The starting design was a nanobody, a single antibody domain of 118 residues, modelled against a bacterial toxin of the RelE/StbE family, the mRNA-cutting half of a type II toxin-antitoxin pair. Every pose and every verdict below was computed by structure prediction; none was measured at the bench. Residues are numbered sequentially along each chain, not by an antibody scheme.

Target sequence: MLKLSYTSQFKRDYKRYEHNKTVVDALQEALNKLITEIPLPAKYKDHQLKGNLNNCRECHLTPDVLLLYRIQDEVLILVRIGTHSNLFN

Starting nanobody sequence: QVQLVETGGGLVQAGGSLRLSCATSGFTLSKSDLGWYRQAPGKERELVASIVLRAVIVYADSVKGRFTISRDNAKNTISLEMNSLKPDDTAVYYCNIQDIDNGEIENWGQGTQVTVSS

Predicted structure:
Amino acid sequence: MLKLSYTSQFKRDYKRYEHNKTVVDALQEALNKLITEIPLPAKYKDHQLKGNLNNCRECHLTPDVLLLYRIQDEVLILVRIGTHSNLFN
Amino acid sequence: QVQLVETGGGLVQAGGSLRLSCATSGFTLSKSDLGWYRQAPGKERELVASIVLRAVIVYADSVKGRFTISRDNAKNTISLEMNSLKPDDTAVYYCNIQDIDNGEIENWGQGTQVTVSS
Repeated sequence: MLKLSYTSQFKRDYKRYEHNKTVVDALQEALNKLITEIPLPAKYKDHQLKGNLNNCRECHLTPDVLLLYRIQDEVLILVRIGTHSNLFN
Repeated sequence: QVQLVETGGGLVQAGGSLRLSCATSGFTLSKSDLGWYRQAPGKERELVASIVLRAVIVYADSVKGRFTISRDNAKNTISLEMNSLKPDDTAVYYCNIQDIDNGEIENWGQGTQVTVSS
């Protein structure tokens, strides 16, 4: 099982969503899969990012809310959470 | 002073149940990542169940559906309900707390032995 870690930016991002049941429920399902190294269901559209973020993966917790994460050295690192525009603009 | 004390371990036959309890002091449980870990002889300590990010619950695949983690903020306790126990669940069980905002220091109890006979 992977060890869980958070970036400072993820902690700030998450405050916006910590009371959003739909996002929290999706995050719970995603983390249970990711920490146990089980592939995410297709609905999450999990994929590797390109360019300067090519060490990160992205999945869709809801149609609008994305989770950016990285797996390094048996650590699952939560990098960012937010809408596409908040994360990339 | 911070303290973690695990209780509730023991000897049980396969298929049986146990409830582990972790009494805590010196923590704000609602602001902490919480976990139950276990260590069998000659193996590394492994995560069993956790409550992270205030409300996200995670289970090891081997215990999912059989174990339930919970917390009681008023009583400062963390619990692990263990059902359908198997010999492979035999280990020392530890509770662990880490403050999300300020936590660099992991806090561990002394552990409670769970032995599941076939």

The nanobody sat across two of the toxin's helices and the edge of a neighboring strand, with its second loop, CDR2, doing most of the work. The binder's Leu53 rested among the target's Tyr6, Phe10 and Tyr14, a greasy, aromatic pocket. Beside it, the binder's Arg54 formed a salt bridge with the target's Glu18. Further along CDR2, Val56 and Val58 lay against a helix, touching Leu27, Gln28, Asn32 and Ile35, while the backbone of Ile57 and Tyr59 hydrogen-bonded to that same helix. Val52 met the target's Leu4. From CDR1, Asp33 hydrogen-bonded to Tyr6; from CDR3, the backbone of Ile100 bonded to Lys11. Framework residues Leu47 and Ala60 covered the target's Met1.

The first round put phenylalanine in place of Leu53 and asparagine in place of Val58, and the pair ranked far lower than the starting design, which stayed the running best. Leu53 had filled the pocket of Tyr6, Phe10 and Tyr14, and Val58 had lain against Asn32 and Ile35. With both changed, the model could no longer place the nanobody reliably, so there were no new contacts to read. Asparagine is polar where valine was greasy, which may have hurt near Ile35, but the two replacements cannot be separated.

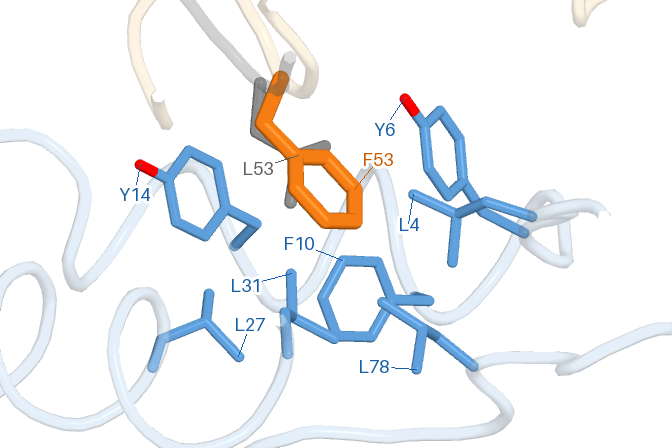
Phenylalanine (orange) in place of Leu53 (gray), with the target's Tyr6, Phe10 and Tyr14 among the residues in blue. Only one of the repeated predictions is pictured each time, with dashes for its possible hydrogen bonds; the text follows the consensus of the predictions, so the two can differ.

The second round combined leucine in place of Asp33 with threonine in place of Val56. It came out far behind in the prediction, and neither replacement was kept. Asp33 had hydrogen-bonded to the target's Tyr6, and Val56 had rested on Leu27 and Gln28. Again no dependable placement emerged. Leucine's side chain cannot make a hydrogen bond, and threonine is more polar than valine, so either loss could have contributed.

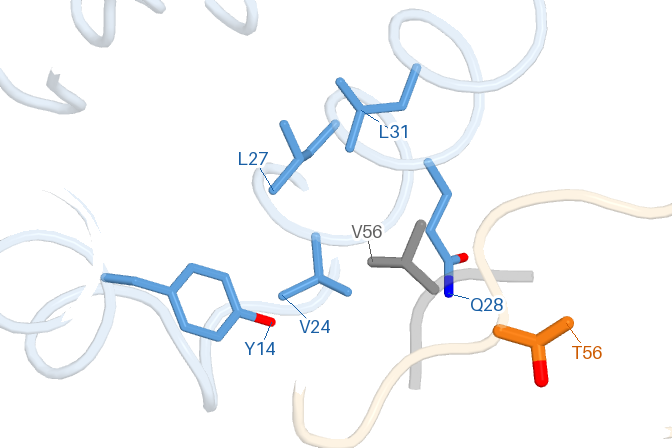
Threonine in place of Val56, near the target's Leu27 and Gln28.

In the third round, glutamine took the place of Leu53 and leucine the place of Ile100. The calculation strongly disfavored the pair, and the starting design carried on. Once more the binding pose dissolved, taking with it Leu53's greasy contacts and the backbone hydrogen bond from residue 100 to the target's Lys11. A polar glutamine is a plausible misfit among Tyr6, Phe10 and Tyr14, though the change at 100 was tested alongside it.

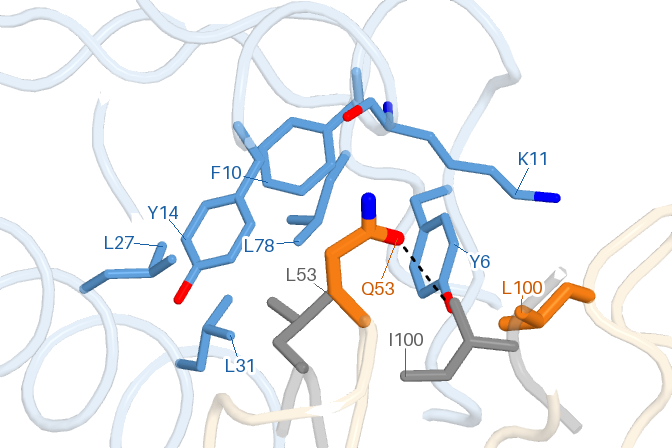
Glutamine in place of Leu53 and leucine in place of Ile100, with the target's Tyr6, Phe10, Lys11 and Tyr14.

The fourth round brought arginine in place of Ala55 and leucine in place of Ile57. This pair ranked higher than the starting design and became the running best. Ala55 had made only fleeting contact with the target's Gln28; Arg55 hydrogen-bonded to His19 and lay against Val24. At 57, the backbone bonds to Gln28 and Asn32 continued unchanged. The longer side chain at 55 gave the more visible new contacts, but the round does not show which replacement earned the gain.

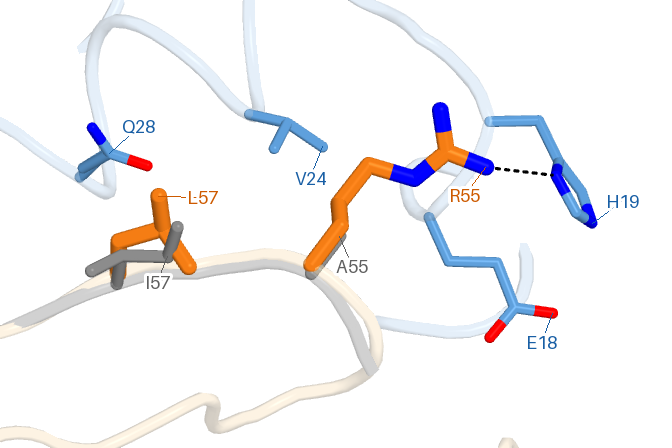
Arginine in place of Ala55 and leucine in place of Ile57, with the target's Glu18, His19, Val24 and Gln28.

The fifth round made a single replacement in CDR3, glutamine in place of Gly103, and it came out ahead in the prediction. It was carried forward. Glycine, with no side chain, had made no lasting contact. Gln103 hydrogen-bonded to the target's Ser5 and to the backbone of Leu4 and Tyr6, and also lay against Ser5 and Tyr6. Backbone bonds from Leu53 to Tyr14 and from Ile100 to Lys11 disappeared, yet the balance was favorable. A polar side chain probably suits this strand, where there are hydrogen-bonding groups to satisfy.

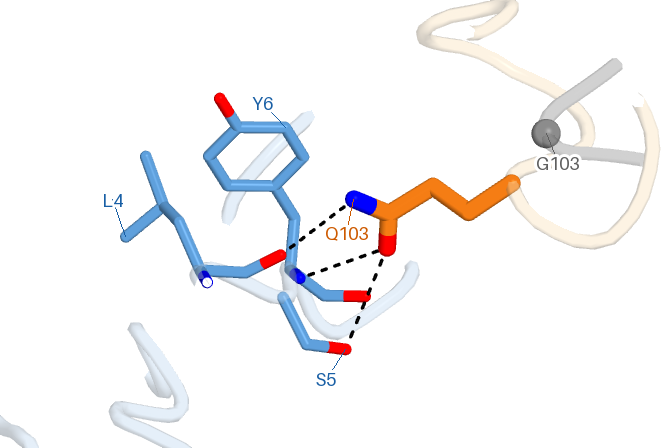
Glutamine in place of Gly103, beside the target's Leu4, Ser5 and Tyr6.

The sixth round set isoleucine in place of Leu53 and phenylalanine in place of Leu57. It fell far behind the running best and was dropped. Oddly, Ile53 still touched Tyr6, Phe10 and Tyr14, and residue 57 kept its backbone bonds to Gln28 and Asn32, though its side chain no longer rested on Gln28. Arg55 even gained a hydrogen bond to the backbone of Glu18, and Asp101 exchanged a backbone bond to Lys11 for a salt bridge with it. These contacts do not explain so large a drop.

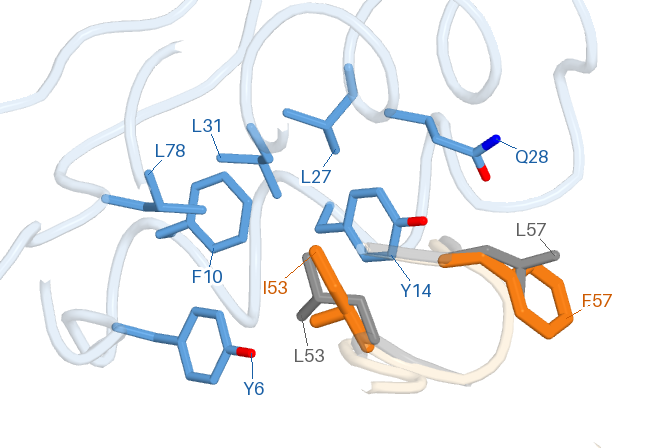
Isoleucine in place of Leu53 and phenylalanine in place of Leu57, with the target's Tyr6, Phe10, Tyr14 and Gln28.

The seventh round tried lysine in place of Arg55, which came out level with the running best, so arginine stayed. Both side chains lay against the target's Val24, and Lys55 added a hydrogen bond to the backbone of Glu18. Both are long and positively charged, which may be why the exchange made so little difference.

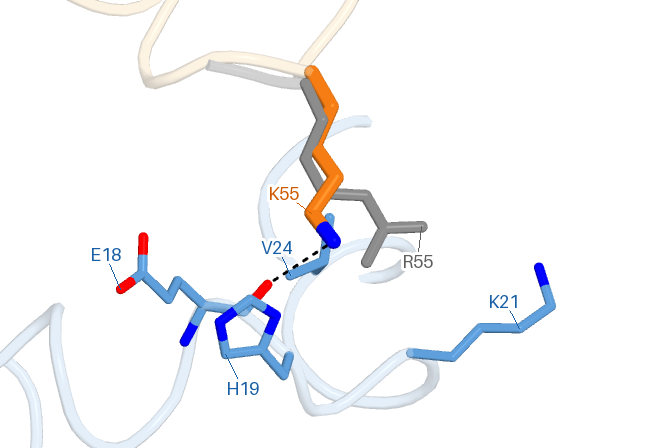
Lysine in place of Arg55, near the target's Glu18, His19 and Val24.

The eighth round made four replacements together: tyrosine in place of Ser32, isoleucine in place of Val56, isoleucine in place of Val58, and arginine in place of Gln98. The calculation favored the set, and all four joined the running best. Ile56 reached Leu27 and Leu31 as well as Gln28, where Val56 had lately touched only Gln28. Ile58 kept Val58's contacts with Asn32 and Ile35. Arg98 gained a hydrogen bond to the backbone of the target's Leu4, while residue 32 made no lasting contact before or after. More greasy surface against the helix and a new polar contact at the strand could both have helped, but the credit belongs to the group.

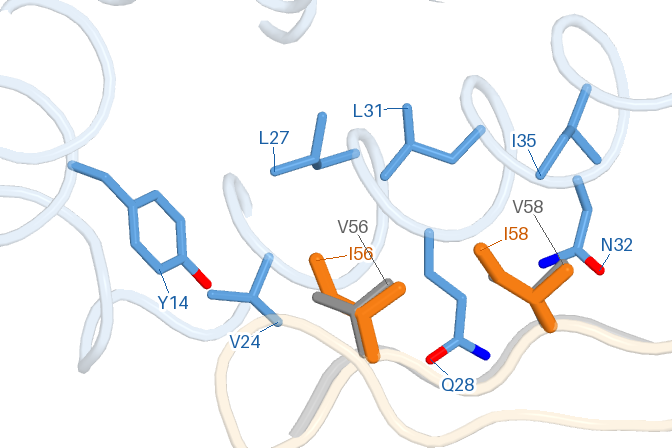
Isoleucine in place of Val56 and of Val58, along the target's Leu27, Gln28, Leu31, Asn32 and Ile35.

In the ninth round, isoleucine replaced Leu57 and glycine replaced Tyr59. The pair ranked about even with the running best and was not adopted. The backbone of 57 still bonded to the target's Gln28 and Asn32, and that of 59 still bonded to Asn32. Since backbone atoms make these bonds, they could survive even the loss of the tyrosine side chain.

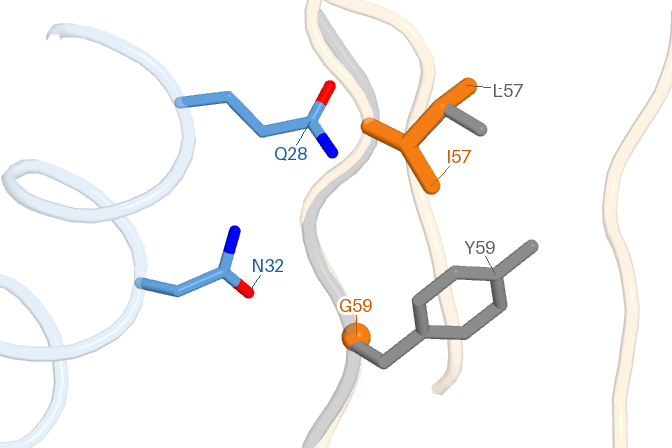
Isoleucine in place of Leu57 and glycine in place of Tyr59, with the target's Gln28 and Asn32.

The tenth round tested arginine in place of Tyr59 by itself. The prediction hardly moved, and tyrosine remained. The backbone bond to the target's Asn32 was there before and after, which suggests that the side chain at 59 matters little to this interface.

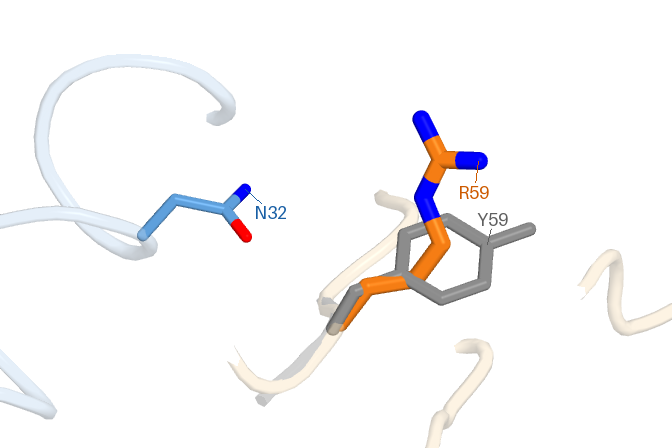
Arginine in place of Tyr59, beside the target's Asn32.

The eleventh round placed glutamate in place of Asp101 and aspartate in place of Asn102. It neither gained nor lost noticeable ground, and the running best stood. Residue 101 kept its backbone bond to the target's Lys11, and Glu101 added a salt bridge to the same lysine. Residue 102 had no lasting contact in either form. The extra charge pairing brought no visible advantage.

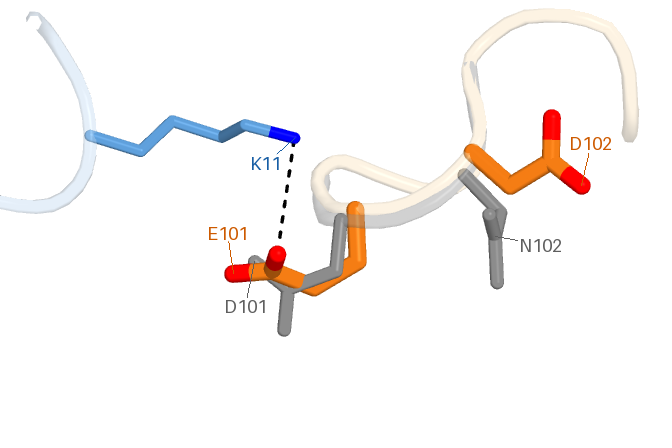
Glutamate in place of Asp101 and aspartate in place of Asn102, near the target's Lys11.

The twelfth round combined phenylalanine in place of Leu53, phenylalanine in place of Arg54, tyrosine in place of Leu57 and leucine in place of Ile100. It ranked far below the running best, and nothing was kept. Phe53 held the old contacts with Tyr6, Phe10 and Tyr14 and added Leu78. Residue 57 kept its backbone bonds, and Leu100 still touched Tyr6 while regaining a backbone bond to Lys11. On the other side, Asp101 lost its own bond to Lys11, and the salt bridge from Arg54 to Glu18 vanished, since phenylalanine carries no charge. That loss is a reasonable suspect, not a proven cause.

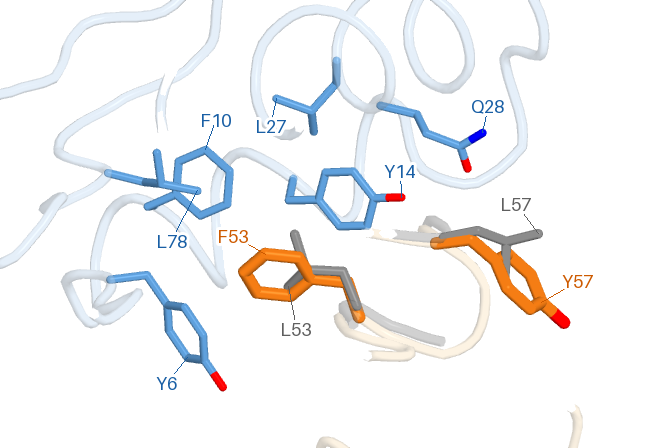
Phenylalanine in place of Leu53 and tyrosine in place of Leu57, with the target's Tyr6, Phe10, Tyr14, Gln28 and Leu78.

The thirteenth round joined tyrosine in place of Val52, valine in place of Leu53, histidine in place of Leu57 and tyrosine in place of Arg98. The calculation disfavored it heavily, and the running best was unchanged. Tyr52 still met the target's Leu4, but the smaller Val53 no longer reached Phe10. His57 kept its backbone bond to Gln28 and lost the one to Asn32, and Tyr98 lacked Arg98's bond to the backbone of Leu4. Asp101 also lost its bond to Lys11. Small gains around Leu31 and Lys11 did not make up for this, and the blame cannot be divided.

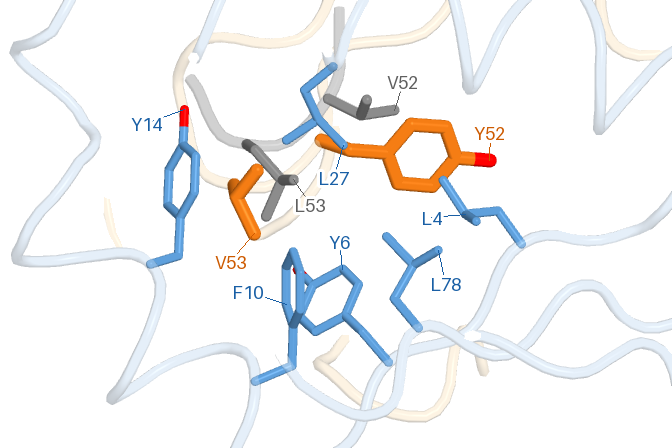
Tyrosine in place of Val52 and valine in place of Leu53, with the target's Leu4, Tyr6, Phe10 and Tyr14.

The fourteenth round returned to position 55, with methionine in place of Arg55, and finished level with the running best, which kept its arginine. By now Arg55 only brushed Glu18, His19, Val24 and Gln28, and Met55 did much the same, missing His19. Losing the positive charge cost nothing noticeable, so charge does not appear essential here.

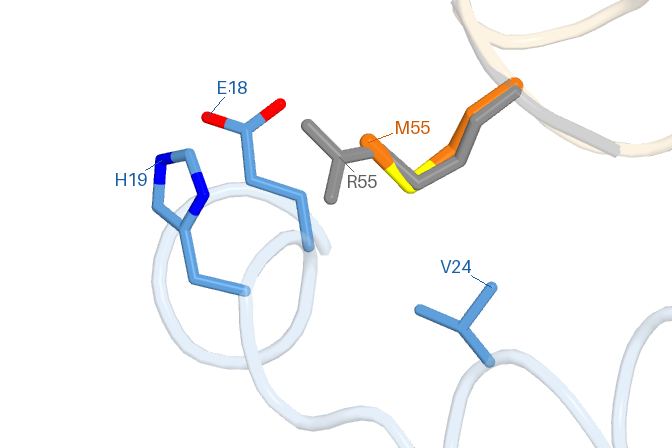
Methionine in place of Arg55, near the target's Glu18, His19 and Val24.

The fifteenth round put valine back in place of Ile56. It too came out about equal, and isoleucine was retained. Val56 still touched Leu27 and Gln28 but gave up Leu31. Elsewhere, Leu53 gained a backbone bond to Tyr14, and Leu57 settled against Gln28. Both side chains are greasy, and the size difference seems to matter little.

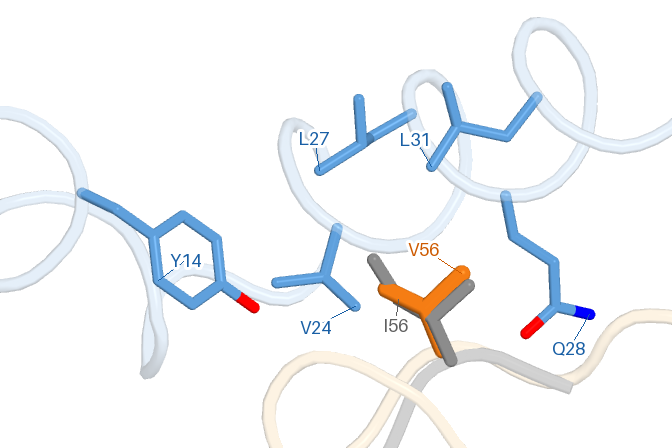
Valine in place of Ile56, facing the target's Leu27, Gln28 and Leu31.

The sixteenth round brought methionine in place of Leu57, phenylalanine in place of Tyr59, tyrosine in place of Arg98 and serine in place of Asp101. The set ranked lower than the running best and was set aside. The backbone bonds from 57 and 59 persisted. What went missing lay in CDR3: the bond from Arg98 to the backbone of Leu4, the backbone bond from 101 to Lys11, and Gln103's packing against Ser5 and Tyr6. Weaker CDR3 contacts fit the result, though no single replacement can be held responsible.

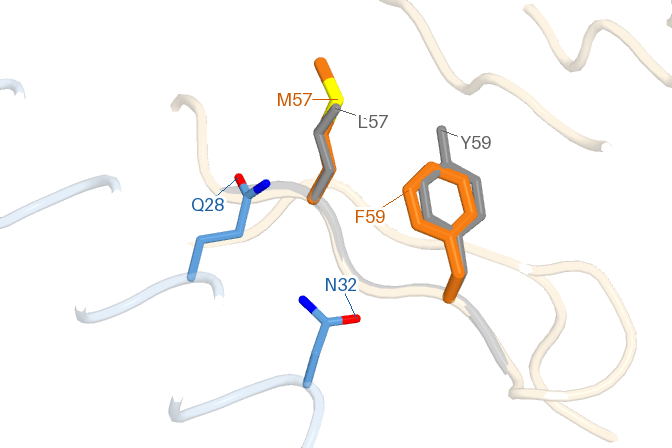
Methionine in place of Leu57 and phenylalanine in place of Tyr59, with the target's Gln28 and Asn32.

The best design overall was therefore the one completed in the eighth round, predicted to be far better than the starting nanobody. It carries Tyr32, Arg55, Ile56, Leu57, Ile58, Arg98 and Gln103.

Final nanobody sequence: QVQLVETGGGLVQAGGSLRLSCATSGFTLSKYDLGWYRQAPGKERELVASIVLRRILIYADSVKGRFTISRDNAKNTISLEMNSLKPDDTAVYYCNIRDIDNQEIENWGQGTQVTVSS

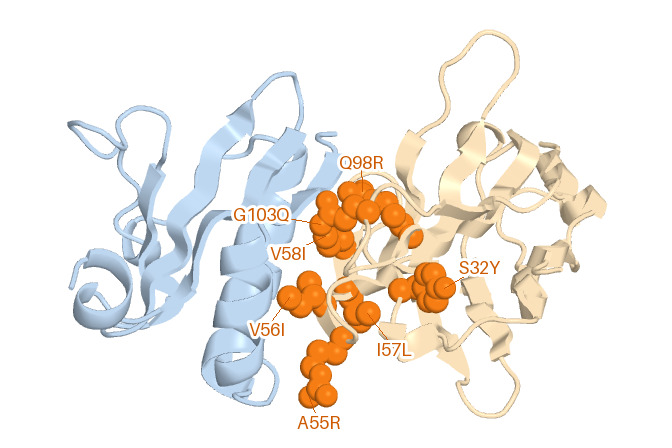
The whole final complex, target in pale blue and nanobody in pale orange, with the side chains that differ from the start as orange spheres.

What does this toxin want from a binder? The predictions favor a greasy CDR2 laid against its helices. At 53, leucine is the safest choice for the pocket of Tyr6, Phe10 and Tyr14: sets containing phenylalanine, glutamine, isoleucine or valine there all fell far behind, though always with other changes. At 56, valine and isoleucine serve about equally well, and at 58 isoleucine sat in a favored set; the sets with threonine at 56 or asparagine at 58 did badly, so polar side chains are a risk there.

Positions 57 and 59 contribute mainly through their backbone. Residue 59 tolerates very different side chains, while 57 accepted leucine or isoleucine, and sets with bulkier or polar choices fared worse. Position 55 takes arginine, lysine or methionine alike. It is prudent to keep Arg54 opposite Glu18 and Asp33 beside Tyr6, since the sets that removed them fell far behind.

In CDR3, the clearest single lesson is glutamine at 103, whose polar side chain suits the strand at Ser5 and Tyr6. Arginine at 98 looks helpful for reaching the backbone of Leu4, but it was never tested alone. Near Lys11, aspartate or glutamate at 101 served equally well, while serine appeared only in a set that lost ground.